# Shaping a Minibinder against a Mycoplasmoides Sugar-Phosphate Isomerase

A phenylalanine on a helix, offering both an aromatic ring and an accessible backbone, is the most distinctive residue of this site on an RpiB/LacA/LacB family sugar-phosphate isomerase from Mycoplasmoides. All structures and binding outcomes described here are computed, and none has been measured.

Target sequence: MNQIKVKKIYLGADHAGFGQKEYMKRFLNEINCSFEDLGTDSFAAYDYPDIAEKVCLKVQNDPDSYGLIICGSGVGVTIAANKFRGIRAALVDRKDLAYYAVAHDKANVLCLSSRFTSFIENTEITQTFLTTEFEAGRHCARIEKIEKLEEKNGK

Starting minibinder, 87 residues: MKKIKNMKYKGKKDKFYNEDGEEVTFELLKKSGILDLLKGKKAENLLDEVKKEVKKKSKKDQNVPVQLVVREDGKVEIQLAVAEKEN

A model of the two together, with the target as the first chain:
């Protein structure tokens, strides 16, 4: 197994992603990846912006961490996560997108769909996301532009 | 294209529920379109087969997250999220 590049994962899901989150925890334990489960803890309705906030606040305060957020489509939680300063959230439904999200775009929050991507597919996506290094080089300037967009818009 | 159905088996009730809290029955699955890729008795027996798999791998009264994946060729994959504490 390729080396995992982060110290810790902050894991969250709304009610639509709860089952996938429970499956994901088994996978993360199997690969000895440290994580903190921030909820939800049931199938009861839970608003995705709230779980995005919990995860993103943890990631903001832990520079060696990734966030992993699962909901129905993944779209809403991705929108919400990207409102947080320093968060580069990527909605990923394929392994090769997981690679580029990290390698080129330095994503630090992975957003997954429980409705459109299977339990197993999401573990494969997650493994790629966790084992990929940011390539740096020419990509650094683009990350700096993203950071300037945040600053310009009062983040 | 494949079709995915997420549900929860509630062990004490011996029933499946969807993400909206509705009981998952044969009729609900039929309405959802997930059975469109399945033929005859395979479609009618799906929930019983899922229940068999859950009971084989879980403890009495255990609640189990379940995912059904029905592929374009009619293959059915049953994935179970069995909690670590319950092994």
């Amino acid at each position: 197994m390729n080396q995992i590049k982060v110290k810790k994962i902050y894991l969250g899901a709304d009610h639509a992603g709860f089952g996938q989150k429970e499956y994901m925890k088994r996978f993360l334990n199997e690969i000895n990846c440290s994580f903190e489960d921030l909820g939800t803890d049931s199938f009861a309705a839970y608003d995705y912006p709230d779980i995005a906030e919990k995860v993103c606040l943890k990631v903001q305060n832990d520079p060696d961490s990734y966030g992993l957020i699962i909901c129905g489509s993944g779209v809403g939680v991705t929108i919400a996560a990207n409102k947080f300063r320093g968060i580069r959230a990527a909605l990923v439904d394929r392994k090769d997108l997981a690679y580029y999200a990290v390698a080129h775009d330095k994503a630090n929050v992975l957003c997954l769909s429980s409705r459109f991507t299977s339990f197993i597919e999401n573990t494969e996506i997650t493994q790629t996301f966790l084992t990929t290094e940011f390539e740096a080089g020419r990509h650094c300037a683009r990350i700096e532009k993203i950071e300037k967009l945040e600053e310009k818009n009062g983040k | 294209m494949k079709k995915i159905k997420n549900m929860k088996y509630k062990g004490k009730k011996d029933k499946f529920y969807n993400e909206d809290g509705e009981e998952v029955t044969f009729e609900l699955l039929k309405k959802s379109g997930i059975l469109d890729l399945l033929k005859g008795k395979k479609a009618e027996n799906l929930l019983d087969e899922v229940k068999k798999e859950v009971k084989k791998k879980s403890k009495k009264d255990q609640n189990v997250p379940v995912q059904l994946v029905v592929r374009e060729d009619g293959k059915v994959e049953i994935q179970l999220a069995v909690a670590e504490k319950e092994n």

That phenylalanine, Phe119, follows a target loop running from Ser114 to Ser118. The site also includes Ile120 and Glu121, a helical stretch from His15 to Arg26, and the loop residue Phe43. Each variant is made from, and compared with, the best design so far, called the reference. Mutations always name binder residues.

## 1. Lys5Leu

Lys5Leu is predicted to strengthen binding and is carried forward. Neither side chain at this first-strand position makes a lasting contact with the target, so the contacts do not explain the gain.

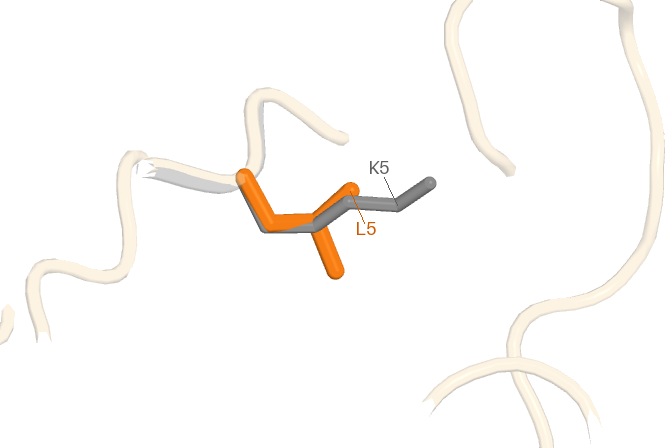
Lys5Leu, with no target residue near enough to draw; close-ups show the old side chain in gray, the new in orange and target residues in blue. Only one of the repeated predictions is pictured each time, with dashes for its possible hydrogen bonds; only those that persist from model to model count as bonds in the text.

## 2. Lys8Leu

With Lys8Leu, predicted binding strengthens, and the mutation joins the reference. Both lysine and leucine rest against the target's Phe43 from the first strand. Leucine probably suits the ring better because it offers a branched hydrocarbon surface without a charge that needs water.

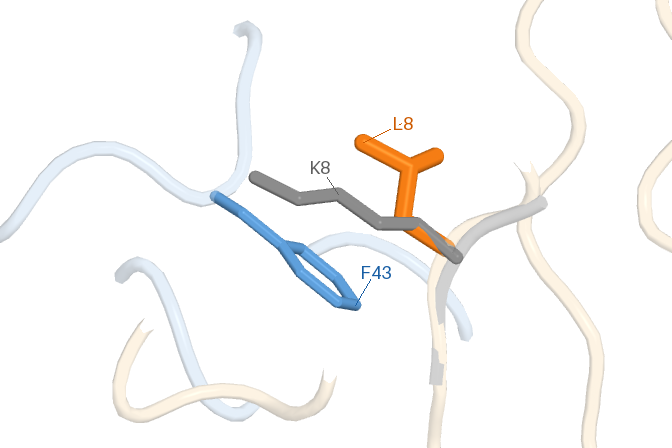
Lys8Leu beside the target's Phe43.

## 3. Ile4Val

Ile4Val is predicted to weaken binding and is discarded. Isoleucine, on the first strand, lies along the target's Arg115, Phe116, Thr117 and Ser118, whereas valine, one carbon smaller, reaches only Arg115. The lost coverage appears to outweigh a new hydrogen bond from binder Lys2 to the backbone of target Phe116.

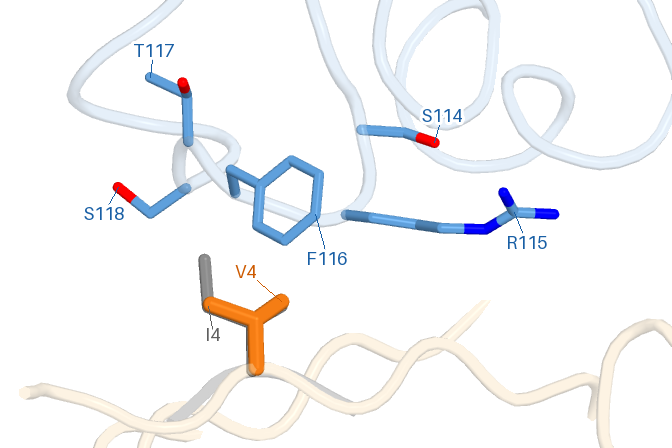
Ile4Val with the target loop from Ser114 to Ser118.

## 4. Ala81Leu

Ala81Leu is predicted to weaken binding sharply, so alanine stays. This loop alanine sits against the target's Glu22 and Tyr23, while leucine meets Gly19 and Tyr23 instead. Binder Gln67 gains a hydrogen bond to the backbone of target Ser114, but the larger side chain probably disturbs a close fit against the helix.

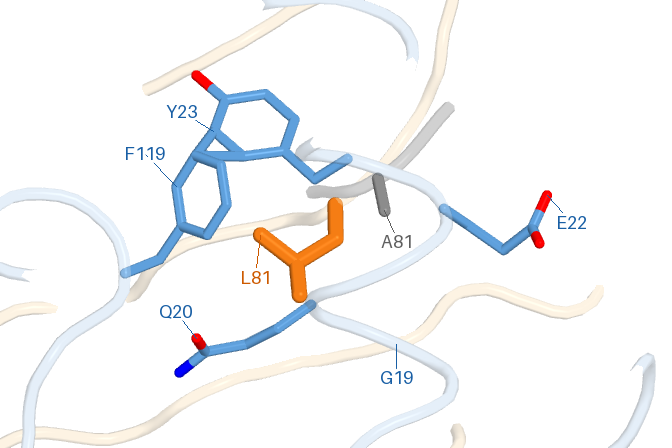
Ala81Leu among the target's Gly19, Gln20, Glu22, Tyr23 and Phe119.

## 5. Met7Tyr/Glu19Val/Gln67Met

Together, Met7Tyr/Glu19Val/Gln67Met are predicted to weaken binding greatly, and the variant is dropped. Position 7 only grazes the target's Phe43 in either form. In a binder loop, Glu19 touches target Ala16 and forms a salt bridge with Arg115; valine exchanges both for contact with Phe43.

On the third strand, Met67 still lies against target Ser118 and Phe119 but lacks glutamine's hydrogen bond to the Phe119 backbone. Binder Gln79 now bonds to the backbone of target Phe119 and Ile120. Losing the Gln67 amide is a plausible cost, though this variant cannot separate the mutations.

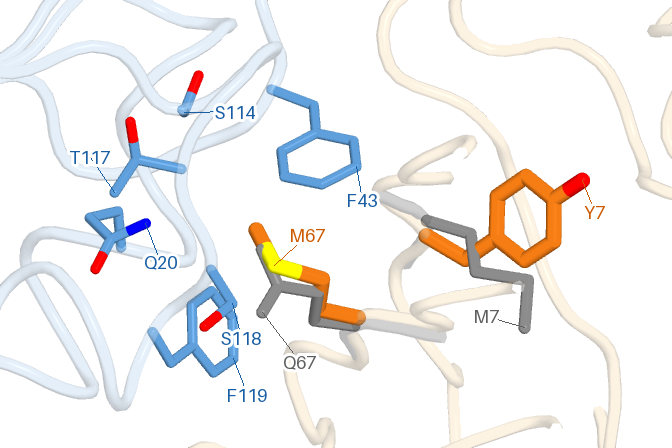
Gln67Met and Met7Tyr with the target's Gln20, Phe43, Ser114, Thr117, Ser118 and Phe119.

## 6. Pro65Phe/Leu80Glu

Predicted binding weakens with Pro65Phe/Leu80Glu, leaving the reference unchanged. Pro65, on the third strand, touches the target's Phe18 and Gly19, and phenylalanine adds Glu22 and Phe43. Position 80, on the fourth strand, remains at the fringe of target Tyr23 and Arg26. Wider contact thus brings no net benefit; losing proline's rigidity or charging position 80 could be responsible.

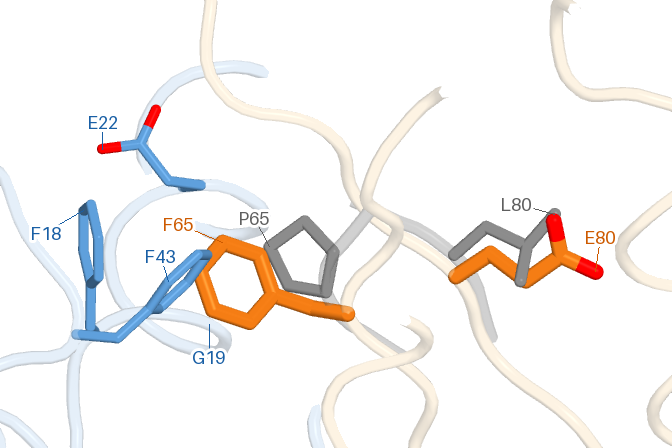
Pro65Phe and Leu80Glu with the target's Phe18, Gly19, Glu22 and Phe43.

## 7. Gln79Leu/Val82Gln

Gln79Leu/Val82Gln is predicted to strengthen binding and becomes the reference. Position 79, on the fourth strand, faces the target's Phe119 and Ile120 before and after, but leucine is a closer chemical match for these nonpolar side chains. Loop position 82 only skims target Arg26 in both designs. Binder Lys2 and Gln67 also gain hydrogen bonds to the backbone of target Phe116 and Ser114, respectively.

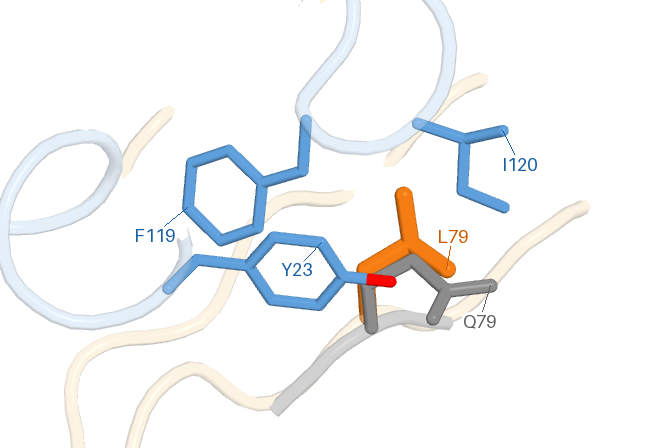
Gln79Leu beside the target's Tyr23, Phe119 and Ile120.

## 8. Glu19Val/Asn63Asp/Ala83Glu

The loop mutations Glu19Val/Asn63Asp/Ala83Glu are predicted to strengthen binding, and all are retained. Val19 gives up the salt bridge with target Arg115, keeps contact with Ala16 and adds Phe43. Position 63 stays clear of the target, and position 83 remains only marginally in touch with its Arg26.

Added nonpolar contact may help, although no single mutation can be credited. Since Glu19Val also occurs in variant 5, the loss there more likely involves its companions.

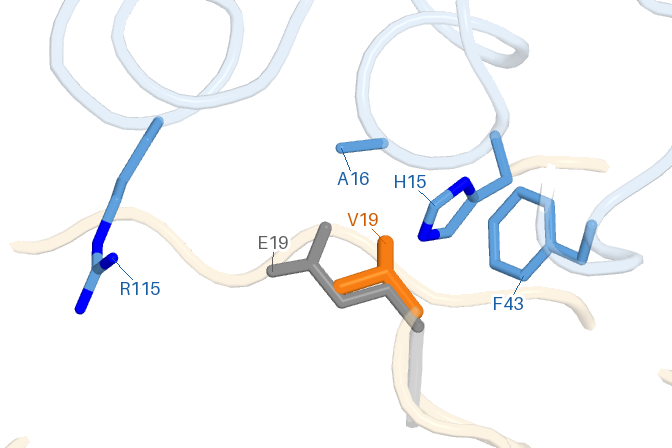
Glu19Val with the target's His15, Ala16, Phe43 and Arg115.

## 9. Leu79Gln

The reversion Leu79Gln is predicted to weaken binding, so leucine is kept. Glutamine still meets the target's Phe119 and Ile120, but binder Gln67 loses its hydrogen bond to the target's Ser114 backbone. This isolates a benefit of leucine, which probably covers the nonpolar patch better and may help position Gln67.

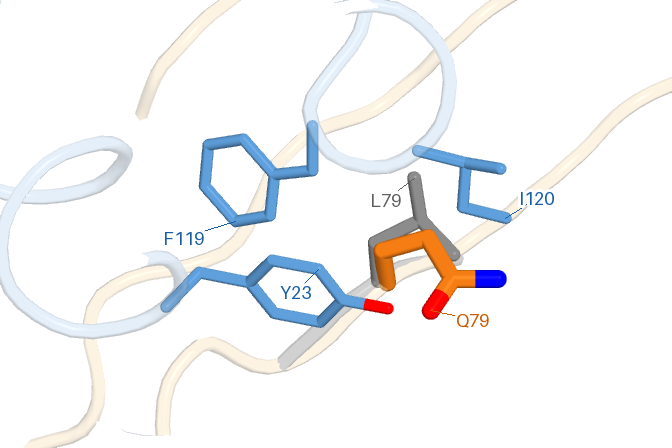
Leu79Gln against the target's Tyr23, Phe119 and Ile120.

## 10. Lys2Arg/Tyr17Asp/Ala81Leu

Lys2Arg/Tyr17Asp/Ala81Leu is predicted to weaken binding severely and is rejected. The complex is too uncertain for new contacts to be assigned. In the reference, the loop residue Lys2 bonds to the target's Phe116 backbone and pairs with Glu121, while Tyr17, on the second strand, brushes Phe43. Ala81 fits against target Glu22 and Tyr23 and forms a backbone hydrogen bond to Arg26. Ala81Leu is the natural suspect after variant 4, but the others may contribute.

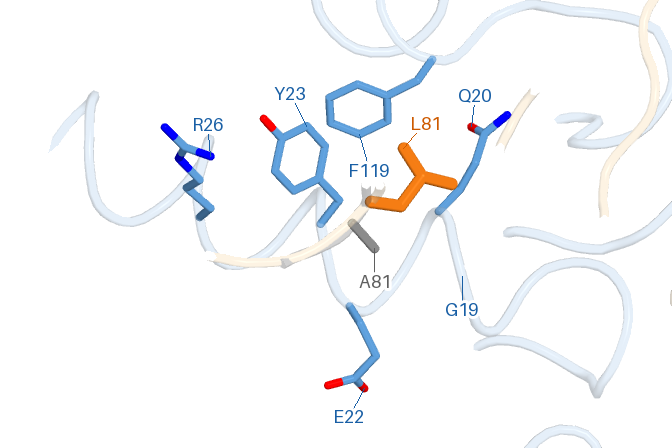
Ala81Leu with the target's Gly19, Gln20, Glu22, Tyr23, Arg26 and Phe119.

## 11. Gln67Glu

Predicted binding becomes much weaker with Gln67Glu, and glutamine remains. Glutamate preserves contact with target Ser118 and Phe119, including the Phe119 backbone bond, and the residue gains hydrogen bonds to Gln20 and Tyr23. However, its bond to the Ser114 backbone disappears. Binder Leu79 gains contact with target Tyr23, while binder Lys2, Pro65 and Arg71 lose their links to target Phe116, Gly19 and Glu121, respectively.

Glutamine's amide can both donate and accept hydrogen bonds, whereas charged glutamate only accepts and is costly to bury. A need for that neutral amide would also fit the result with methionine in variant 5.

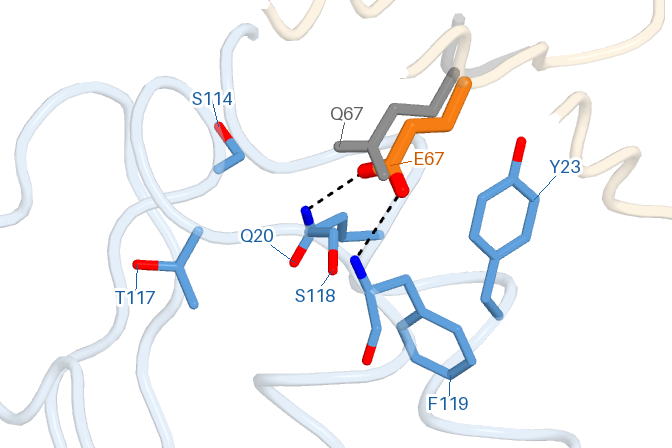
Gln67Glu among the target's Gln20, Tyr23, Ser114, Thr117, Ser118 and Phe119.

## 12. Leu79Ile/Leu80Asp

Leu79Ile/Leu80Asp is predicted to weaken binding and is set aside. Isoleucine adds target Tyr23 to the Phe119 and Ile120 contacts, but Asp80 lacks leucine's backbone hydrogen bond to target Arg26. Binder Ala81 also loses its bond to Arg26, and Gln67 its bond to Ser114, although binder Gln82 gains a bond to Arg26 and Pro65 reaches Glu22. Either mutation could unsettle the fourth strand; an acidic residue at position 80 also accompanies the loss in variant 6.

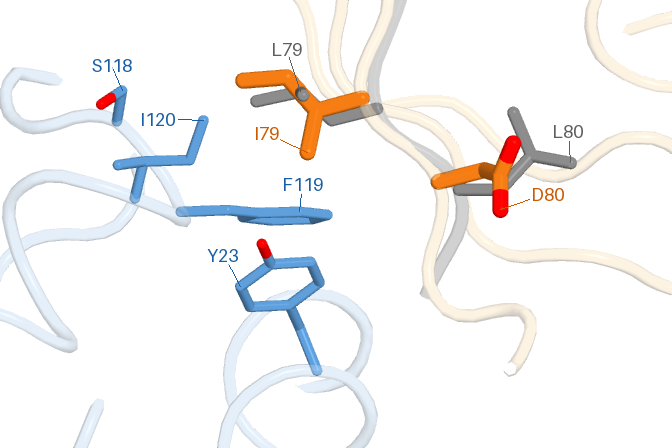
Leu79Ile and Leu80Asp with the target's Tyr23, Ser118, Phe119 and Ile120.

## 13. Gln82Val

Gln82Val leaves predicted binding essentially unchanged, and the reference keeps glutamine. A hydrogen bond to target Glu22 gives way to a backbone bond to Arg26. Binder Pro65 gains contact with Glu22, while Ala81 loses its bond to Arg26 and Arg71 its salt bridge with Glu121. This tolerance further supports Leu79 as the main source of the gain in variant 7.

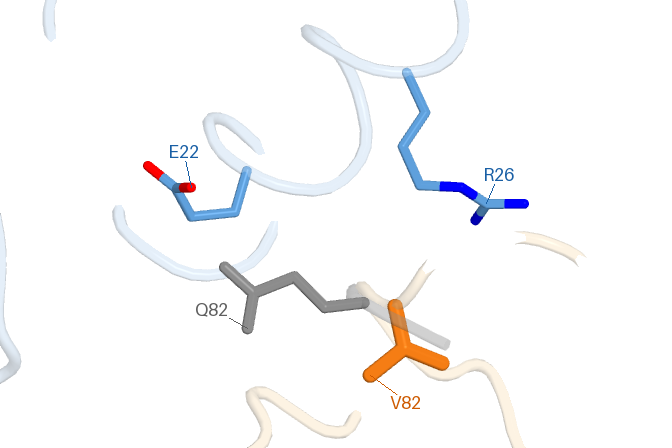
Gln82Val beside the target's Glu22 and Arg26.

## 14. Lys2Glu/Leu79Phe/Glu83Lys

Lys2Glu/Leu79Phe/Glu83Lys is predicted to weaken binding markedly and is not adopted. Glu2 loses lysine's bond to the target's Phe116 backbone and replaces the Glu121 salt bridge with a close approach of like charges. Phe79 reaches target Tyr23 as well as Phe119 and Ile120, position 83 shifts its faint contact from Arg26 to Glu22, and binder Ala81 loses its Arg26 bond. Charge repulsion is the clearest candidate, though phenylalanine's bulk may also matter.

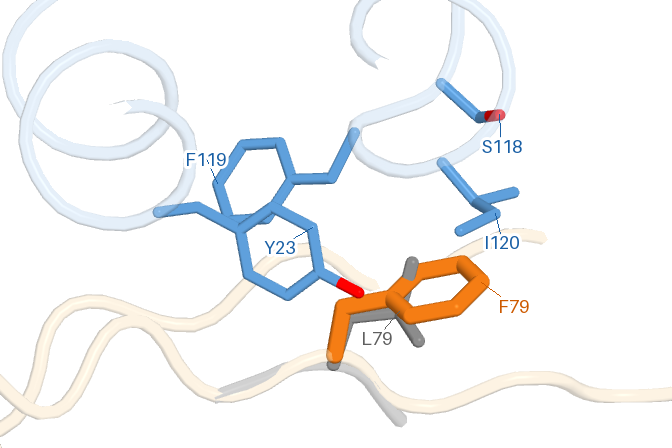
Leu79Phe with the target's Tyr23, Ser118, Phe119 and Ile120.

## 15. Asn6Lys

Asn6Lys is predicted to weaken binding substantially, so asparagine is retained. From the first strand, asparagine hydrogen-bonds to the target's Ser114 backbone, whereas lysine merely leans against Ala16 and Ser114. Binder Ile4, Val19 and Gln67 lose their links to target Arg115, Ala16 and Ser114, respectively, despite a new salt bridge between binder Glu83 and target Arg26. The long, charged side chain probably disrupts a region fitted to a short amide.

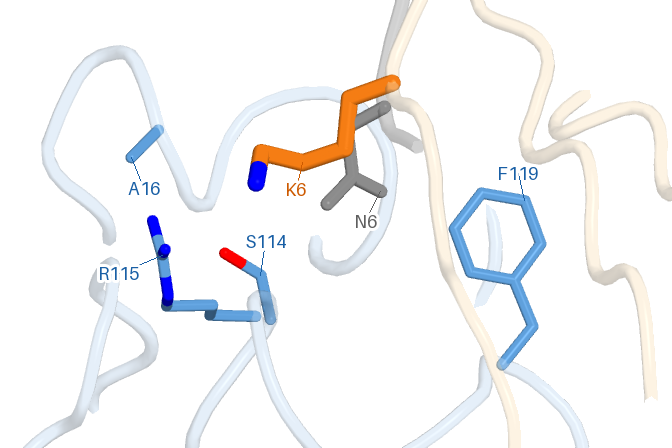
Asn6Lys with the target's Ala16, Ser114, Arg115 and Phe119.

## The final design and the requirements of the site

Variant 8 is the best overall, carrying Lys5Leu/Lys8Leu/Glu19Val/Asn63Asp/Gln79Leu/Val82Gln/Ala83Glu. It is predicted to bind far more strongly than the starting design, with a confidently modelled interface.

Final sequence: MKKILNMLYKGKKDKFYNVDGEEVTFELLKKSGILDLLKGKKAENLLDEVKKEVKKKSKKDQDVPVQLVVREDGKVEILLAQEEKEN

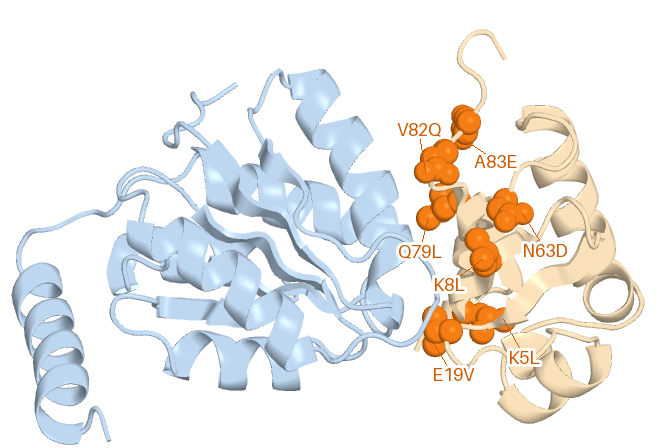
The final complex, with the target in pale blue, the binder in pale orange and side chains that differ from the start as orange spheres.

The predictions favor neutral amides at binder positions 6 and 67, with Asn6 bonding to the target's Ser114 backbone and Gln67 to that of Ser114 and Phe119. Around these, they favor well-fitted aliphatic residues: Ile4 along the target loop, Leu8 against Phe43, Leu79 against Phe119 and Ile120, and a small Ala81 against Glu22 and Tyr23. Leu5 is also favored, without an evident contact.

Less direct evidence supports Val19 near target Ala16 and Phe43, Pro65 against Phe18 and Gly19, and positive charge from Lys2 and Arg71 near Glu121. Position 82 accepts glutamine or valine. The predictions argue against shortening residue 4, enlarging residue 81, or placing lysine at 6, glutamate at 67 or glutamine at 79, and more tentatively against acidic residues at 2 and 80.